The starting design is a helical minibinder of 69 residues, set against an HTH AsnC-type domain-containing protein. Every structure and binding outcome here is computed, and none is measured.

Target: MAVLDEFDLKLLALVQANSRISQAELGDRVHLSTAAVNRRLKRLVSEGVIRKFGAVLAGRALGYPLTIITQVATESEQIDLLDGMKAAFRACPQVQQCYYVTGEWDFILHFTVRDMAQYTELARQLFFQNNNVQRFRTLVVMDCIKASQDVPFDQ

Starting design: SMEEKVRETFLEVVEDEESVEESVAFVMENKLMEAIAMAHVFNVLDDNRVPVSQEYLDIVIEIREILNQ

In silico complex, binder last:
Amino acid sequence: MAVLDEFDLKLLALVQANSRISQAELGDRVHLSTAAVNRRLKRLVSEGVIRKFGAVLAGRALGYPLTIITQVATESEQIDLLDGMKAAFRACPQVQQCYYVTGEWDFILHFTVRDMAQYTELARQLFFQNNNVQRFRTLVVMDCIKASQDVPFDQ
Amino acid sequence: SMEEKVRETFLEVVEDEESVEESVAFVMENKLMEAIAMAHVFNVLDDNRVPVSQEYLDIVIEIREILNQ
Repeated sequence: MAVLDEFDLKLLALVQANSRISQAELGDRVHLSTAAVNRRLKRLVSEGVIRKFGAVLAGRALGYPLTIITQVATESEQIDLLDGMKAAFRACPQVQQCYYVTGEWDFILHFTVRDMAQYTELARQLFFQNNNVQRFRTLVVMDCIKASQDVPFDQ
Repeated sequence: SMEEKVRETFLEVVEDEESVEESVAFVMENKLMEAIAMAHVFNVLDDNRVPVSQEYLDIVIEIREILNQ
């Protein structure tokens, strides 16, 4: 379990807001040497506190304007069958998020797709053909008001 | 992007950029409306307890083909 000090938390807040800040500028802001910042960021990555550095892209600009949320109920909760489903959902690039949840449904999937023809083909691959799916419901996102992966640890 | 490709295609024959933007918005709205309609098809089948089977999928595909005629 990682133990985070006040410098770690300040670095995390800055990097989460803008990961292109140089290590030298980070050091200036939190009052650490560039070397100390580098060592801390490497530790935060190695301990899994920082999971990834990446850009957030606009799907519409890249021919992926459609976001679909799918609610899935499984036929059986047998572990081997659930693991197969999880592997299939994990392997599908158009499934941007997948949650195994409590309640009426078993999985909640977020798709980013080009059109409904693509969604229908993915549904065929993932939910039909003996894939342990009892039922599913399809929700088109009419407006993405907010989709953030930021952790609000300073709130 | 699809929107940019649609815009560029219109600009090959339409000089008024404001008119092109209105047409692009209209075309892009129809794509969302198709998605909403097809989501409704999926959910009507689910509401009526149609098993998740090839018959389910065949109905979805057939309705989509009718709508695109």

The binder's third helix lies across a target helix and neighbouring strands. At its centre, F42 packs against target M116, Y119, T120, F136 and T138. Farther along, D46 forms salt bridges with target R135 and R137, and D47 with R137. The following loop and fourth helix cover target F128 and F136.

Each step is compared with the reference, the best design so far, which is initially the starting design. Changes always name binder residues.

## Step 1: E3→K/N43→G

E3, in the first helix, has no steady target contact. N43, in the third, packs on target R137 and hydrogen-bonds to the backbone of T138.

Computed for E3→K/N43→G: much weaker binding. The variant has no reliable pose and is dropped. Glycine cannot make a side-chain hydrogen bond and tends to destabilize helices, so it is the likelier culprit, though the two changes are not separated.

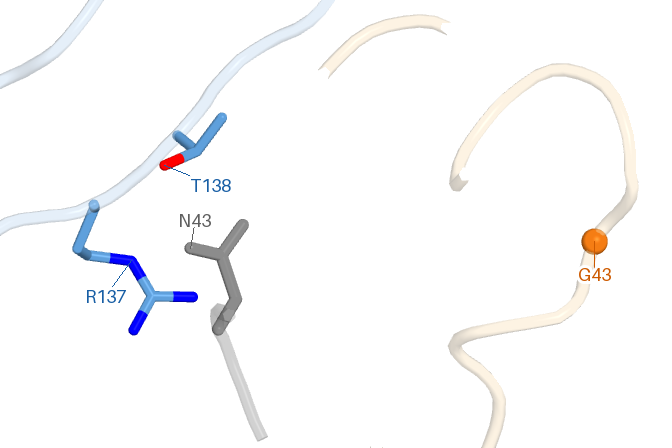
N43→G laid onto the earlier design's pose near target R137 and T138, with the old side chain gray, the new one orange and target residues blue. Here and below, any dashes link polar atoms that lie close in one sampled model; some don't hold up in repeat predictions, and the text doesn't count them.

## Step 2: V52→I

V52, in the loop after the third helix, rests on target F128 and F136.

One would expect V52→I to bind about as tightly as the reference, which stays. Isoleucine keeps both aromatic contacts and reaches target R135, while binder R49 now lies near that like-charged arginine. The site seems to accept an extra carbon without rewarding it.

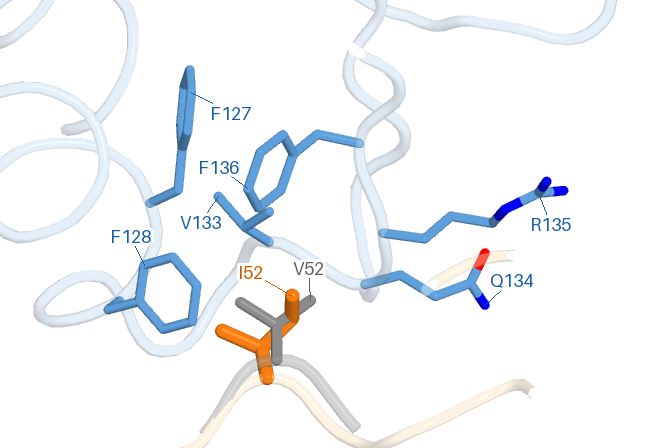
V52→I among target F127, F128, V133, Q134, R135 and F136.

## Step 3: M2→T/F42→Q

M2, in the first helix, makes no lasting target contact, whereas F42 fills the pocket around target M116, Y119 and F136.

Our model estimates that M2→T/F42→Q diminishes binding, and the pair is discarded. No dependable pose emerges. Polar glutamine is probably a poor substitute for a ring in this largely hydrophobic pocket, although M2→T may contribute.

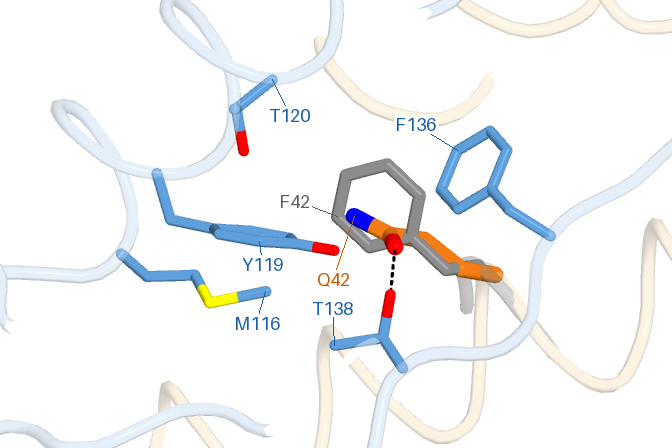
F42→Q with target M116, Y119, T120, F136 and T138.

## Step 4: A35→I

A35, early in the third helix, packs against target L66, M116 and V140.

Computed for A35→I: essentially unaltered binding, so the reference stands. Isoleucine touches the same residues, but binder A39 loses target T138, and binder R49 again approaches target R135. The added bulk may shift the helix a little, offsetting any better packing.

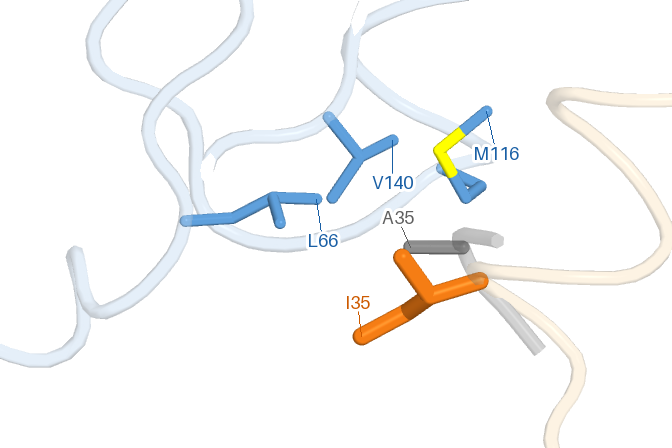
A35→I beside target L66, M116 and V140.

## Step 5: E3→K/R64→F

E3 makes no steady contact. R64, in the fourth helix, lies against target A117 and hydrogen-bonds to T120.

The E3→K/R64→F variant should bind about as tightly as the reference, and is not kept. Neither new residue holds a target contact, and binder R49 sits near target R135. The arginine's hydrogen bond therefore looks dispensable. That E3→K is tolerated here also strengthens the case against glycine in step 1.

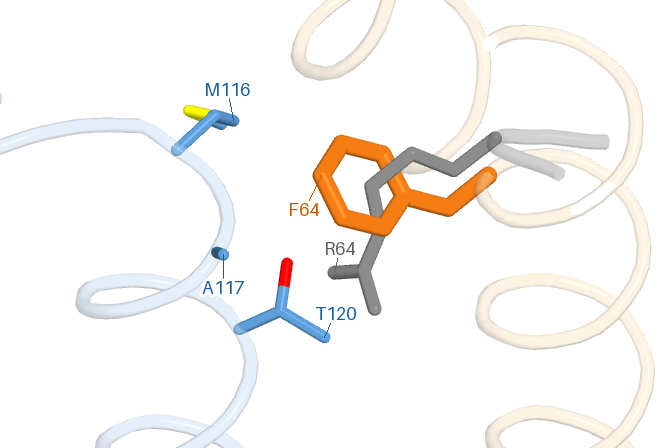
R64→F near target M116, A117 and T120.

## Step 6: I36→L

I36, in the third helix, packs on target M142.

By our model's estimate, I36→L leaves binding about the same, and isoleucine stays. Leucine touches target V140 instead, and binder R49 is once more close to target R135. Trading one hydrophobic neighbour for another is plausibly an even exchange.

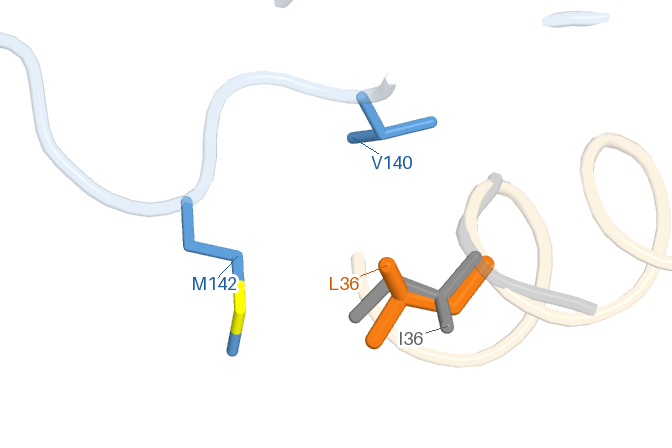
I36→L with target V140 and M142.

## Step 7: L57→R

L57, in the fourth helix, leans on target R124 and F128.

Computed for L57→R: weaker binding. The change is dropped, and the model cannot place the variant with confidence. A likely reason is that it removes hydrophobic cover from F128 while bringing a positive charge up to R124.

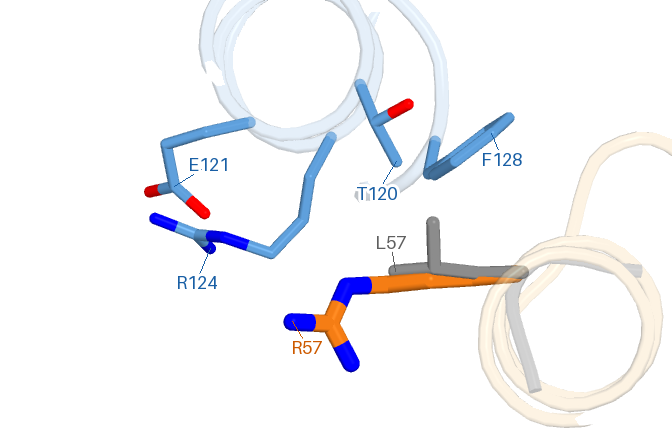
L57→R near target T120, E121, R124 and F128.

## Step 8: A35→V

Position 35 still holds alanine, facing target L66, M116 and V140.

One would expect A35→V to bind much as the reference does, so alanine remains. Like isoleucine, valine keeps these partners while binder A39 loses target T138. Both results suggest that a larger branched side chain moves contacts around without net benefit.

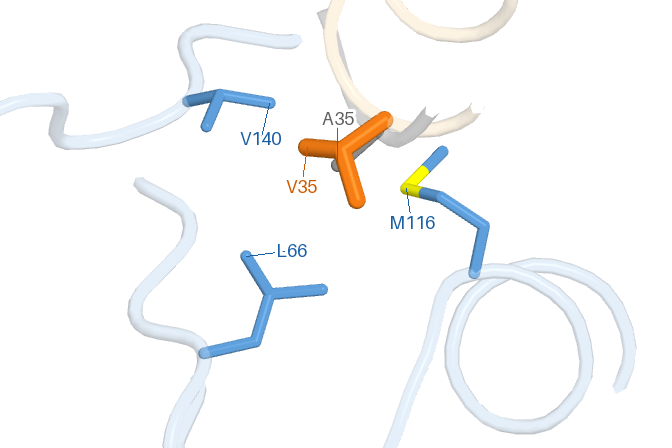
A35→V beside target L66, M116 and V140.

## Step 9: R64→L

R64 still touches target A117 and donates its hydrogen bond to T120.

Our model estimates that R64→L boosts binding, and this variant becomes the reference. Leucine gives up the hydrogen bond but packs on both M116 and A117. Since phenylalanine found no steady contact here, fit seems to matter as well as hydrophobicity. Leucine also suits a helix well.

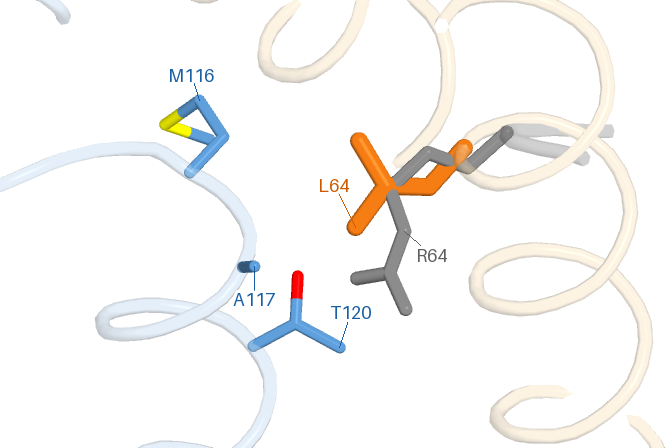
R64→L with target M116, A117 and T120.

## Step 10: M33→Q

M33, in the loop before the third helix, has no stable contact with the target.

Computed for M33→Q: binding close to that of the new reference, which is retained. Glutamine makes no contact either, so this position probably contributes little to recognition.

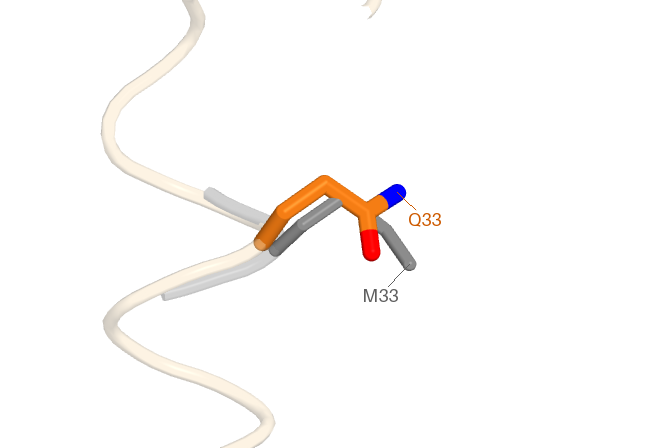
M33→Q, with no target residue close enough to be drawn.

## Step 11: S19→E/Y56→F

S19, in the second helix, does not engage the target. Y56, in the fourth, packs on target F128 and F136.

One would expect S19→E/Y56→F to match the reference, and neither change is adopted. E19 makes no contact, and F56 keeps both aromatic partners, suggesting that the ring matters more than the hydroxyl. Binder N43 gains a backbone hydrogen bond to target R137, and binder D46 packs on that arginine, without evident benefit.

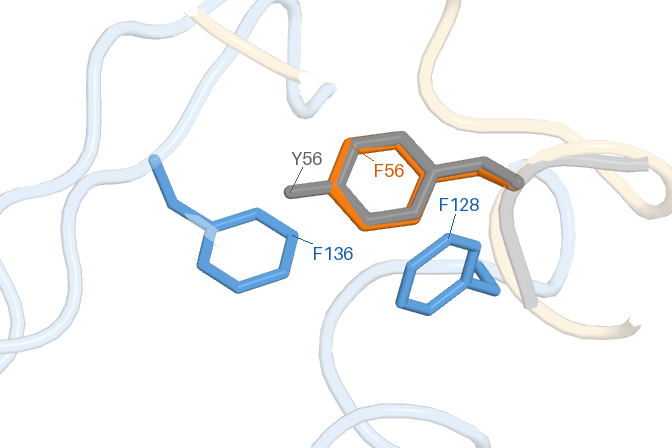
Y56→F against target F128 and F136.

## Step 12: S53→N/E62→R

S53, in the loop before the fourth helix, only grazes target F128. E62, within that helix, has no steady contact.

Our model finds binding largely unchanged by S53→N/E62→R, and the reference holds. N53 still only brushes F128, and R62 finds no partner, which may explain why even a charge reversal has so little effect.

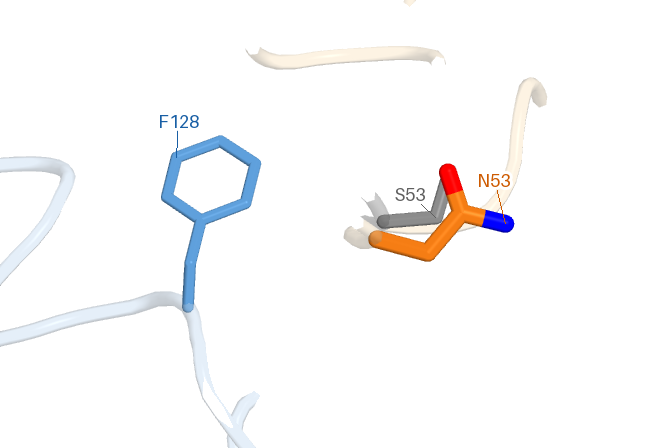
S53→N, from the paired variant, near target F128.

## Step 13: S53→N

The same serine at the rim of target F128 now changes alone.

Computed for S53→N: about the same binding, so serine stays. The contact remains marginal. This suggests that step 12 was not hiding a gain cancelled by a loss.

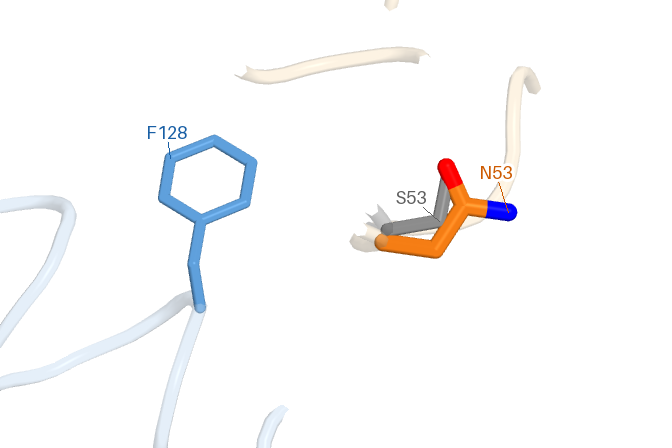
S53→N alone, near target F128.

## Step 14: S53→Y

S53, with its glancing contact to target F128, is now replaced by an aromatic residue.

One would expect S53→Y to bind far more weakly than the reference, and it is discarded. No trustworthy pose is found. As serine and asparagine both fit, the large ring may crowd the interface or distort the loop.

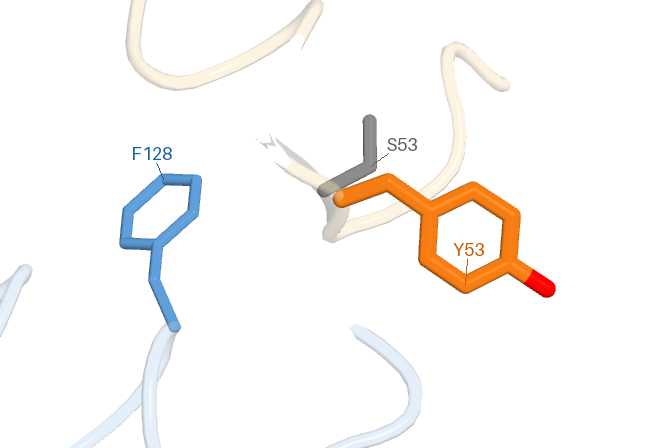
S53→Y near target F128.

## Step 15: S1→G/N43→D

S1, at the binder's amino terminus, touches target A61 in the reference. N43 packs on target R137 and hydrogen-bonds to the T138 backbone.

Our model estimates that S1→G/N43→D diminishes binding, so both are dropped. G1 loses its contact, and D43 forms a salt bridge with R137 but loses the hydrogen bond. Binder A39 shifts from target T138 to V140, and binder F42 loses target T120. Aspartate, like glycine, lacks asparagine's side-chain hydrogen-bond donor, which could explain both setbacks, though position 43 never changes alone.

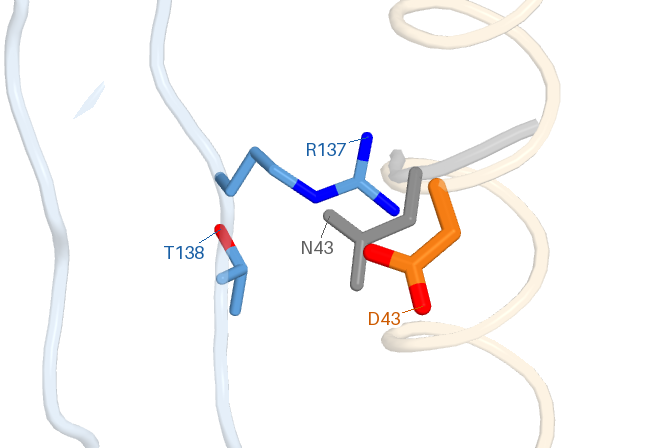
N43→D with target R137 and T138.

## Step 16: L32→D/Y56→F

L32, in the loop before the third helix, lightly brushes target L66, V140 and V141. Y56 rests on target F128 and F136.

Computed for L32→D/Y56→F: much tighter binding, making this the reference. D32 has no steady target contact, F56 keeps its partners, and binder N43 gains a backbone hydrogen bond to target R137. That bond and F56 both appeared in step 11 without benefit, so the contacts do not explain the gain. Aspartate may stabilize the start of the third helix, but it is never tested alone.

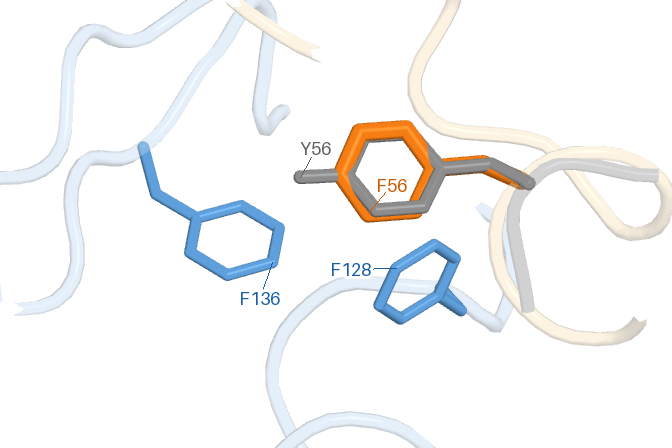
Y56→F, from the variant that also carries L32→D, against target F128 and F136.

## What the target wants

The best design carries L32→D/Y56→F/R64→L. It has a confidently modelled interface and is predicted to bind far better than the start.

Final design: SMEEKVRETFLEVVEDEESVEESVAFVMENKDMEAIAMAHVFNVLDDNRVPVSQEFLDIVIEILEILNQ

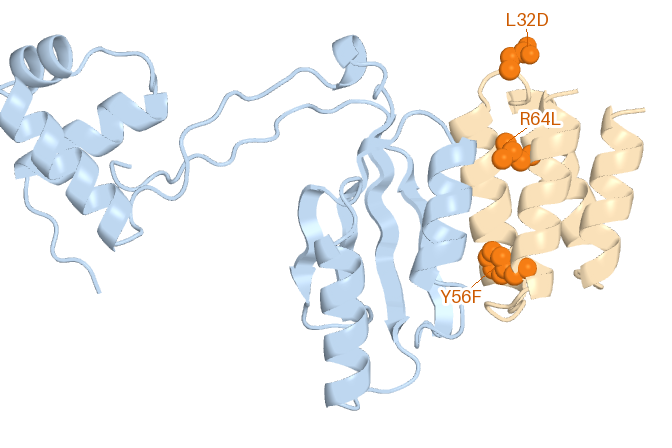
The whole final complex, with the target pale blue, the binder pale orange and side chains that differ from the start as orange spheres.

The predictions favor a hydrophobic centre, with binder F42 in the pocket around target M116, Y119 and F136, flanked by A35 and M38. Over target F128, they favor aliphatic residues at binder positions 52 and 57 and an aromatic ring at 56. Leucine at 64 suits target M116 and A117, and aspartate at 32 is favored at least alongside F56.

On the polar side, the favored designs keep binder N43 bonded to the target T138 backbone, and acidic D46 and D47 facing the target's arginines, although those two acids are never varied. Extra bulk at binder positions 35 and 52 brings no predicted gain. The predictions argue against arginine at 57 and tyrosine at 53 and, less directly because those changes come in pairs, against glutamine at 42 and glycine or aspartate at 43.